Mutations in a minibinder against tRNA 2-thiouridine synthesizing protein B

A tyrosine projects from a helix of the target, tRNA 2-thiouridine synthesizing protein B from Methylomarinovum, amid hydrophobic and charged side chains. A 92-residue helical minibinder is modelled against this site. Every structure and binding outcome described here comes from computational prediction rather than measurement.

Target sequence: MGVLHLLSQPPGPVWESLCPRLGDGDRVLLLGDGVYGLRHPLLGRLQDTGAGIAALAPDLVARGVEPPGAEAVRVIDYEEFVDLTVACMRILSW

Starting binder: MSEESRRIFMELLASLEEMLEELEEEIEELEEEEEEDEEGKIILEKKKHRKFILIYMIKKLRKFLKDEDEDDEEIVRRFLQLIMNVIDILLN

Predicted starting complex, target first:
């Protein structure tokens, strides 16, 4: 029961500011331009925090970003996004 | 579920449905514009995000009112609080 972080900025200073604030129990949803992070080295730093990482499928499709083939990032639809917002105590936008 | 809580729920549902109708109209208007600059495309994408989030929230609320036992009133109130927080964030 942690914080859900909505990360719509592409990899850069916002990502670097977010990483120190993440820990076990927190969740990050990559959406909008944030889905470009699936191709970026900073993804590894985000994953190393222990936070659960997801990406919004419609935004991947809109940008032509390939879904990850591995288990590292879960690709979710809008219904799952709503379920995630209900499950978390707080929601922060970046 | 108490009668007061159910009434509050139904009023919220009606408000969300009205918001969805207005949002759908705004999206149609933006899609009918002949020229969209970069800012217009971003605005349209955000409105579509909000549309789909709102659709699924309404769907869950209706299911809750229809199927769930009314003894879970505290859970329902927490759900409404979280929905209202998310709607406020996503629609602003």
């Amino acid at each position: 029961m942690g914080v859900l972080h909505l990360l719509s900025q592409p990899p850069g200073p916002v990502w670097e500011s977010l990483c120190p604030r993440l820990g076990d129990g927190d969740r990050v949803l990559l959406l909008g331009d944030g889905v470009y992070g699936l191709r970026h080295p900073l993804l590894g730093r985000l994953q190393d925090t222990g936070a659960g990482i997801a990406a919004l499928a419609p935004d991947l499709v809109a940008r032509g970003v390939e879904p990850p083939g591995a288990e590292a990032v879960r690709v979710i639809d809008y219904e799952e996004f709503v379920d995630l917002t209900v499950a978390c105590m707080r929601i922060l936008s970046w | 579920m108490s009668e007061e809580s159910r009434r509050i729920f139904m009023e919220l549902l009606a408000s969300l449905e009205e918001m969805l109708e207005e949002l759908e109209e705004e999206i149609e208007e933006l899609e009918e514009e002949e020229e969209e600059d970069e800012e217009g495309k971003i605005i349209l994408e955000k409105k579509k995000h909000r549309k789909f989030i709102l659709i699924y929230m309404i769907k869950k609320l209706r299911k809750f009112l229809k199927d769930e036992d009314e003894d879970d009133e505290e859970i329902v109130r927490r759900f409404l609080q979280l929905i209202m927080n998310v709607i406020d964030i996503l629609l602003n």

Initially, binder helix 2 runs from target D59 and R63 across Y78 to D83, while helix 3 meets target T85, V86 and I91. Each round mutates the template, the best binder so far.

Round 1 makes F52Q in helix 2, where the phenylalanine rests against target Y78. Computed binding goes down, and the template is unchanged. The variant cannot be placed reliably, but a polar amide is probably a poorer partner for the tyrosine ring.

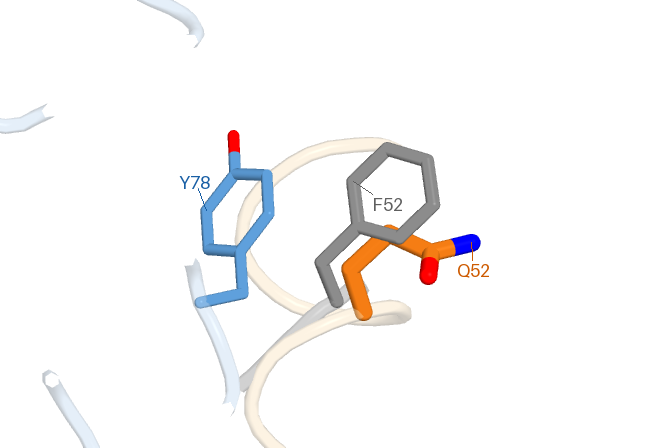
F52Q beside target Y78, with the old side chain gray, the new one orange and the target blue. These views use one predicted model apiece and draw its polar contacts as dashes; the description keeps to bonds found in a majority of the models.

Round 2 makes F79A at a helix 3 position without a consistent target contact. The variant is superior by the score and becomes the template. The alanine makes no lasting contact either, so the contacts leave the gain unexplained.

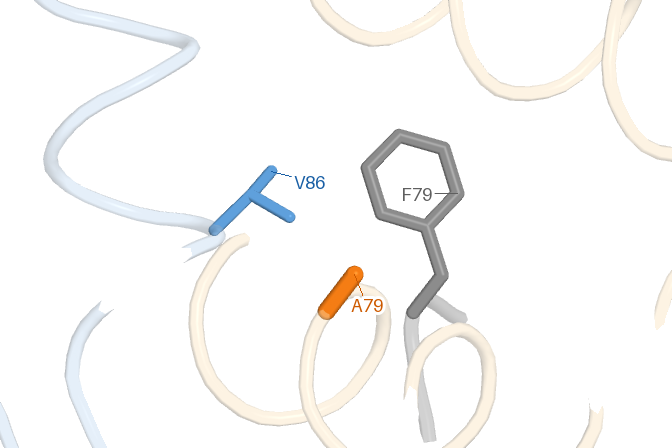
F79A with target V86.

Round 3 introduces E21G in helix 1, away from the interface. It is predicted to be tolerated but is not retained. Glycine likewise stays clear of the target, which probably explains the indifference.

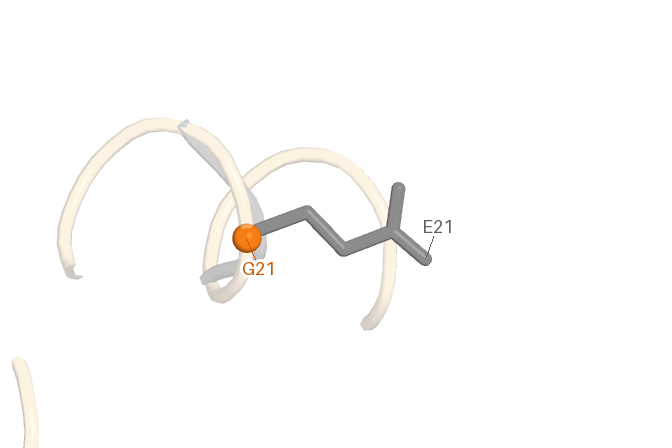
E21G, with no target residue near enough to draw.

Round 4 combines F52M, I75L and R78K. Binder F52 lies against target Y78; in helix 3, I75 has no regular partner and R78 grazes target M1. Computed binding stays about level, and the template stands. M52 keeps the tyrosine contact while L75 and K78 stay off the target, suggesting that a flexible hydrophobic chain can stand in for the ring.

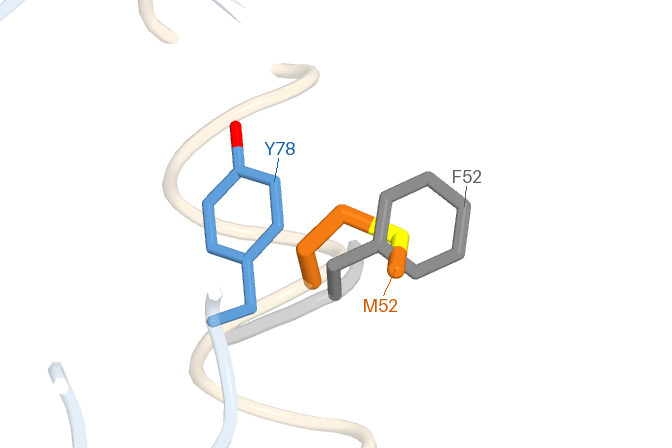
F52M with target Y78.

Round 5 replaces the same partner of target Y78 through F52I. The modelled interaction gets much weaker, and no dependable pose emerges. Isoleucine is hydrophobic too, so shape is the likely problem: it branches near the backbone and lacks the reach of phenylalanine or methionine.

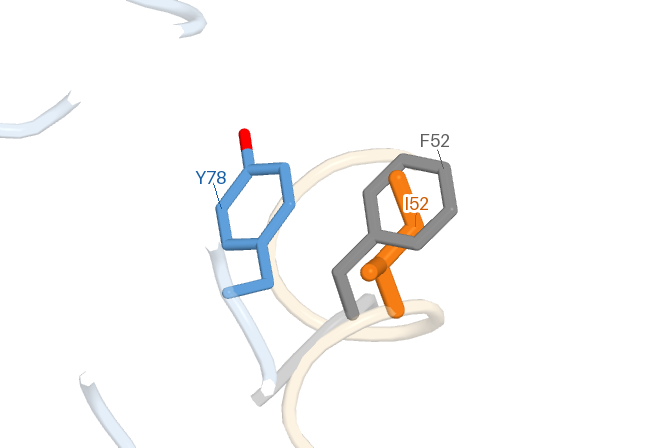
F52I with target Y78.

Round 6 tries F52T, again opposite target Y78. This is predicted to be severely damaging, and F52 stays. The pose is uncertain, but threonine shares isoleucine's short, β-branched shape, which may be why both fare worse than glutamine.

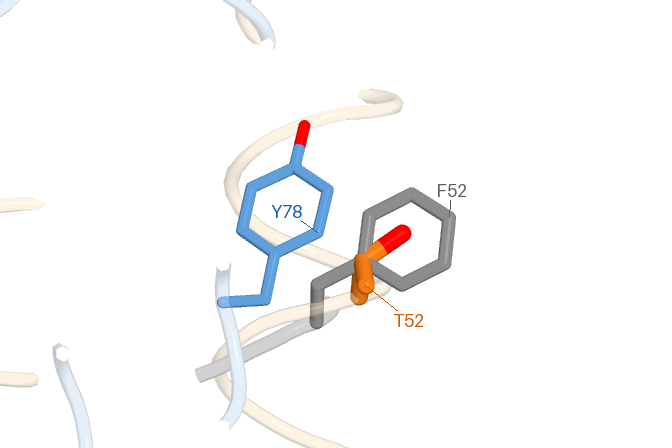
F52T with target Y78.

Round 7 brings I53W, Y56A and F64M to helix 2. Binder I53 touches target F81, Y56 covers target Y78, E79 and V82, and F64 has no stable contact. Computed binding goes up sharply, and all three enter the template. W53 spans target F81, V82 and T85 and hydrogen-bonds to T85. A56 still meets target Y78 and E79, M64 stays off the target, and binder H49 loses its contact with Y78. The indole plausibly fills the hydrophobic patch while alanine makes room, although this round cannot apportion credit.

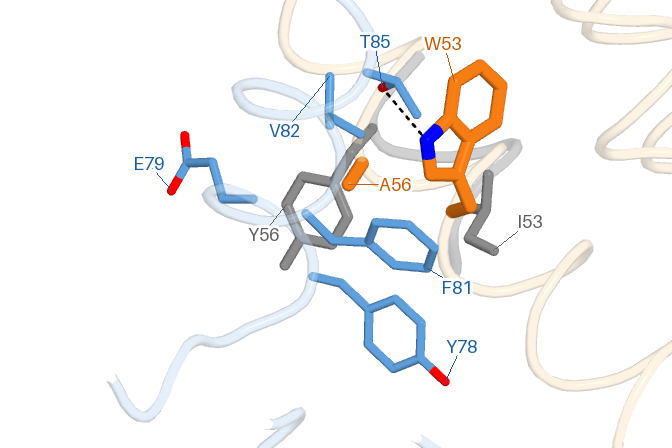
I53W and Y56A with target Y78, E79, F81, V82 and T85.

Round 8 makes L80M at a helix 3 position that does not engage the target. The modelled interaction is essentially unchanged, so leucine is kept. Methionine adds no contact and is probably just a conservative exchange.

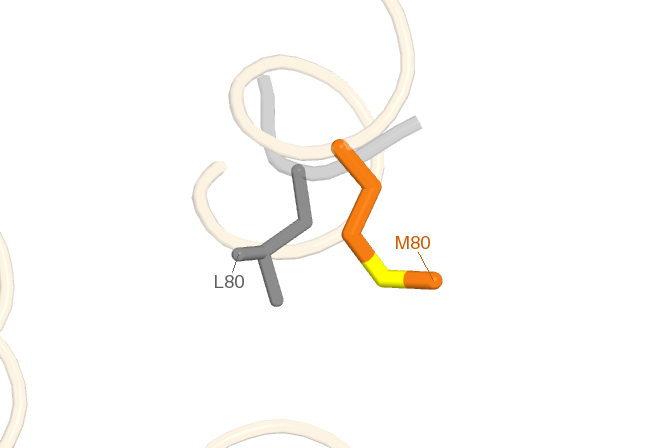
L80M, with the old binder laid onto the new pose and no target residue near enough to draw.

Round 9 joins K60E, L82Y and L90N. Binder K60 forms a salt bridge with target D83, L82 leans on target V86, and L90 has no persistent partner. The set is computed to be highly unfavorable and is dropped. No reliable pose remains; repulsion between the new glutamate and target D83, or crowding by the tyrosine, could contribute.

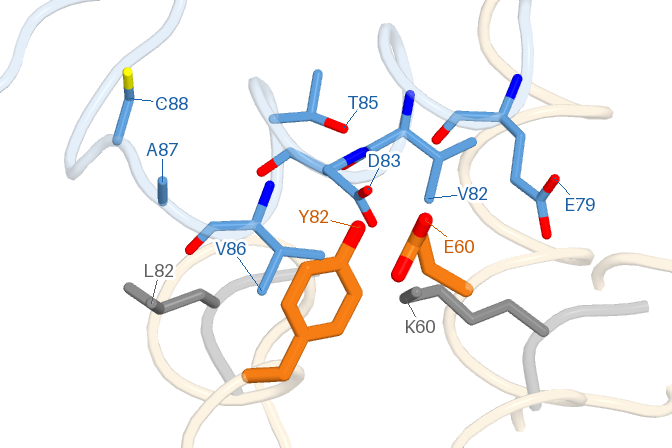
L82Y and K60E laid onto the earlier pose, near target residues including V82, D83 and V86.

Round 10 changes that uncontacted helix 3 leucine alone, with L90S. Computed binding holds steady, and the template is kept. Serine also makes no regular contact. Its tolerance hints that the previous loss came from K60E or L82Y, though serine is not asparagine.

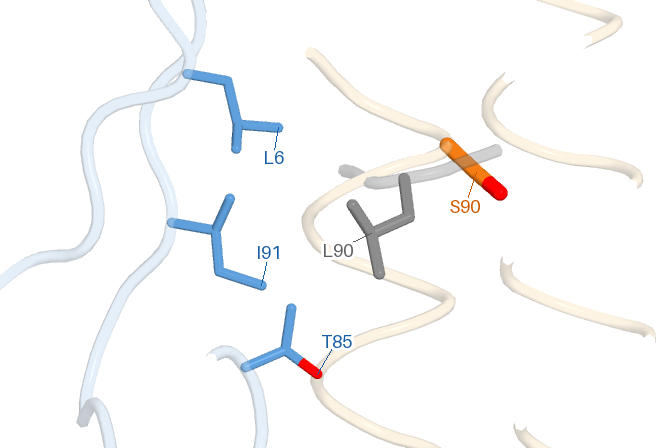
L90S with target L6, T85 and I91.

Round 11 applies E45I, A56G and I89V. Binder E45 pairs with target R63 while near the like-charged D59, A56 meets target Y78 and E79, and I89 touches target I91. The variant is far inferior by the score and is discarded. I45 only brushes target R63, G56 only brushes V82, and V89 still reaches I91. Both the lost salt bridge and glycine's poor packing and helix propensity are plausible causes.

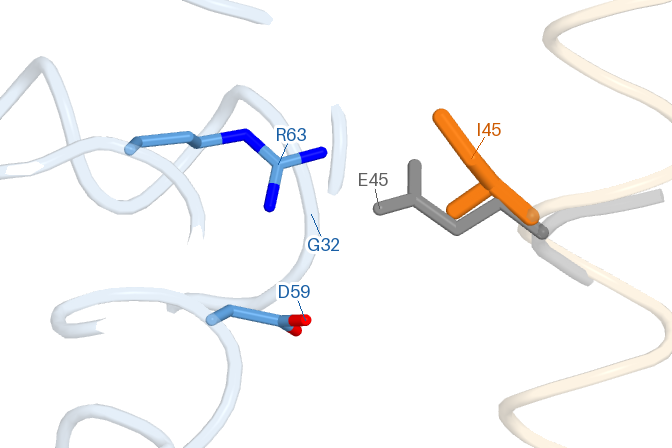
E45I with target G32, D59 and R63.

Round 12 comprises K60H, V86F and I89A. Binder K60 pairs with target D83 and I89 with target I91, while the binder's own V86 now lacks a steady contact. Computed binding goes down steeply, and none is kept. H60 lies on target V82 without the salt bridge, F86 finds no partner, A89 still touches target I91, and binder W53 gains target Y78. The missing charge pair may matter, but it is not isolated.

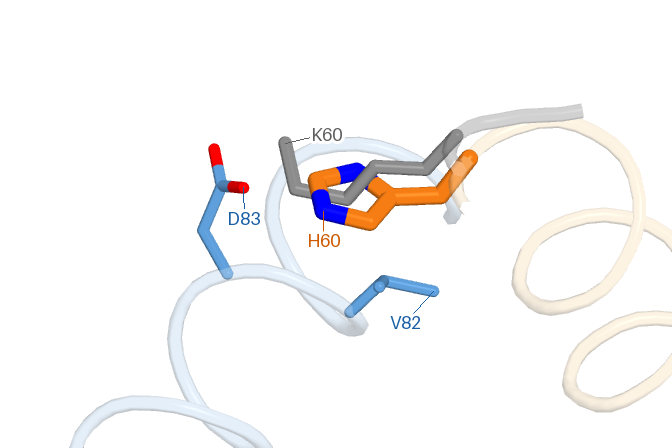
K60H with target V82 and D83.

Round 13 makes E45Y alone, at the helix 2 glutamate paired with target R63. The mutation is predicted to be strongly damaging and is rejected. With no trustworthy pose, the inference is that a bulky neutral ring cannot replace the salt bridge, even though it removes a charge near target D59.

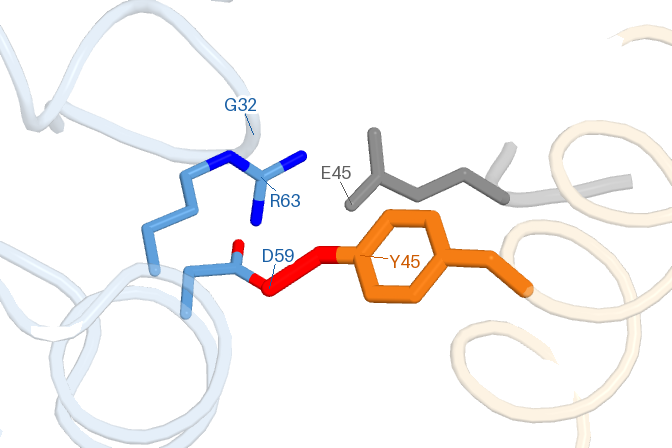
E45Y with target G32, D59 and R63.

Round 14 combines E45W, H49L and K60Y. Binder E45 and K60 pair with target R63 and D83, while H49 touches target L31 and hydrogen-bonds to D59. The modelled interaction gets far weaker, leaving the template as it is. The variant has no convincing placement, perhaps because these polar links all disappear together.

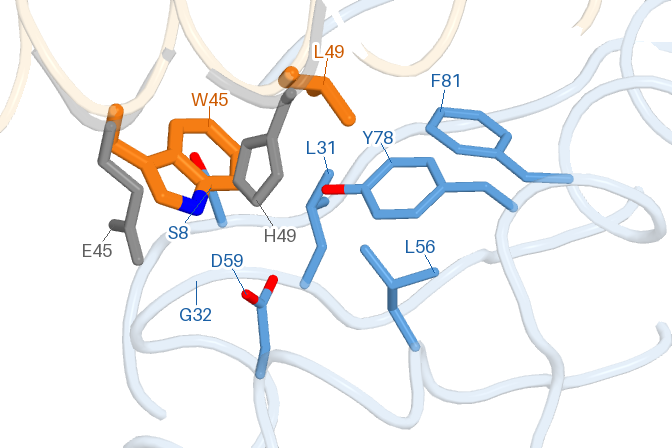
E45W and H49L laid onto the earlier pose, near target residues including L31, D59 and Y78.

Round 15 makes L82I in helix 3, where leucine contacts target V86. The change is computed to be favorable and joins the template. I82 itself has no steady contact, but binder Q81 now meets target V86 and hydrogen-bonds to the C88 backbone, and binder D88 forms a salt bridge with target R90. The benefit seems indirect, perhaps through a reseating of helix 3.

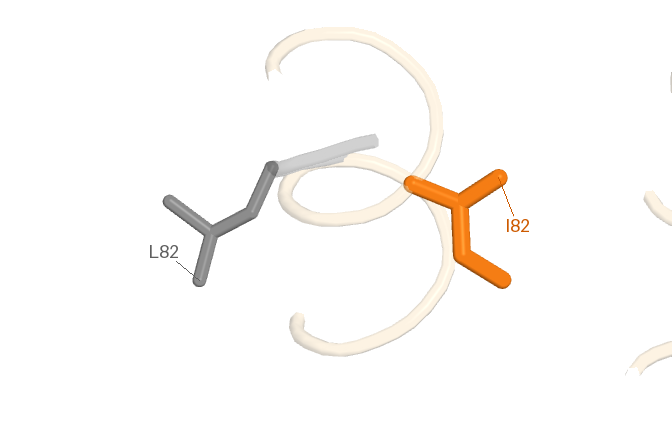
L82I, with the old binder laid onto the new pose and no target residue near enough to draw.

Round 16 introduces E45Q, D88R and N92T. Binder E45 pairs with target R63, D88 pairs with target R90 and hydrogen-bonds to the I91 backbone, and the terminal N92 is unengaged. By the score the variant is greatly inferior, and it is set aside. Q45 merely skims target D59 and R63, as R88 does I91 and T92 does S93. Binder Q81 loses its contacts, and N85 leaves target I91. Removing acids opposite both arginines is a likely cause.

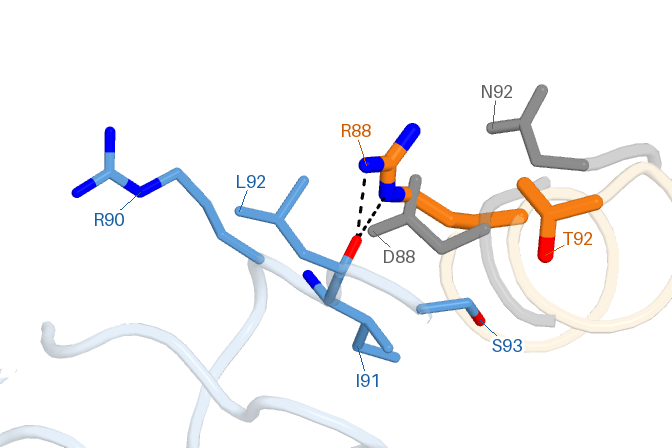
D88R and N92T with target R90, I91, L92 and S93.

Round 17 makes the reversion W53I, where tryptophan covers target F81, V82 and T85. Computed binding goes down markedly, so W53 stays. I53 reaches target Y78 and F81 but cannot hydrogen-bond to T85. Binder H49 shifts from target L31 to Y78 and Q81 loses its contacts, while binder I82 and I89 gain target V86 and F81, respectively. This single change supports a major role for tryptophan in round 7.

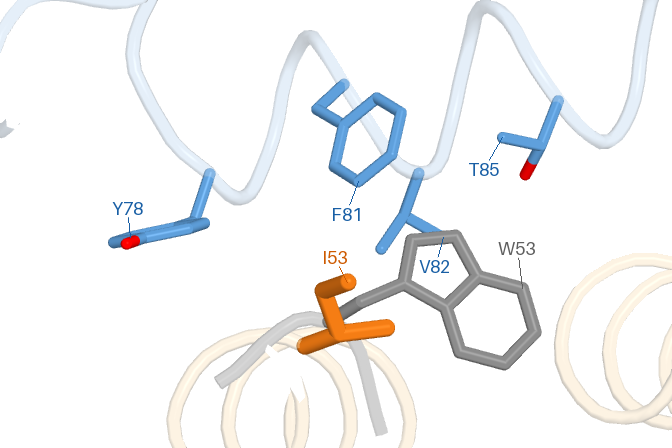
W53I with target Y78, F81, V82 and T85.

The best design is the round 15 template, carrying I53W, Y56A, F64M, F79A and L82I. It is far superior to the start by the score, and its interface is predicted with confidence.

Final binder: MSEESRRIFMELLASLEEMLEELEEEIEELEEEEEEDEEGKIILEKKKHRKFWLIAMIKKLRKMLKDEDEDDEEIVRRALQIIMNVIDILLN

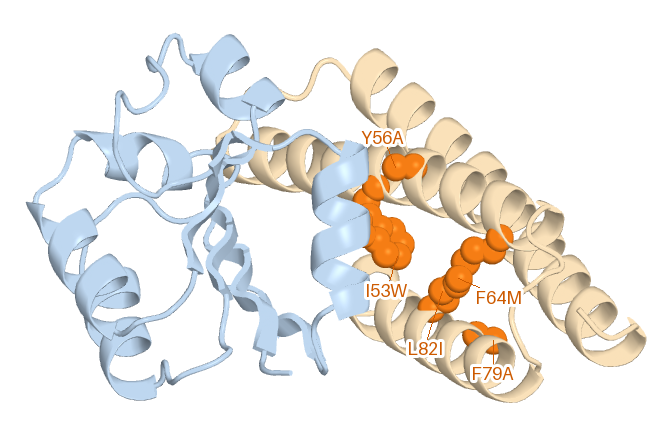
The final complex, with the target pale blue, the binder pale orange and side chains that differ from the start as orange spheres.

The predictions favor a hydrophobic center on binder helix 2: tryptophan at 53 over target F81, V82 and T85, and phenylalanine or perhaps methionine at 52 against target Y78, with alanine accommodated at 56. Around it, the preferred model pairs binder E45, H49, K59, K60 and D88 with target R63, D59, E79, D83 and R90, respectively. On helix 3 it favors alanine at 79 and isoleucine at 82, with Q81 and N85 hydrogen-bonding to the target backbone and I89 resting on target I91. The predictions argue against polar or β-branched residues at binder position 52, isoleucine at 53 and replacement of E45. On the weaker evidence of combined mutations, they also disfavor removing or reversing the charges of binder K60 and D88.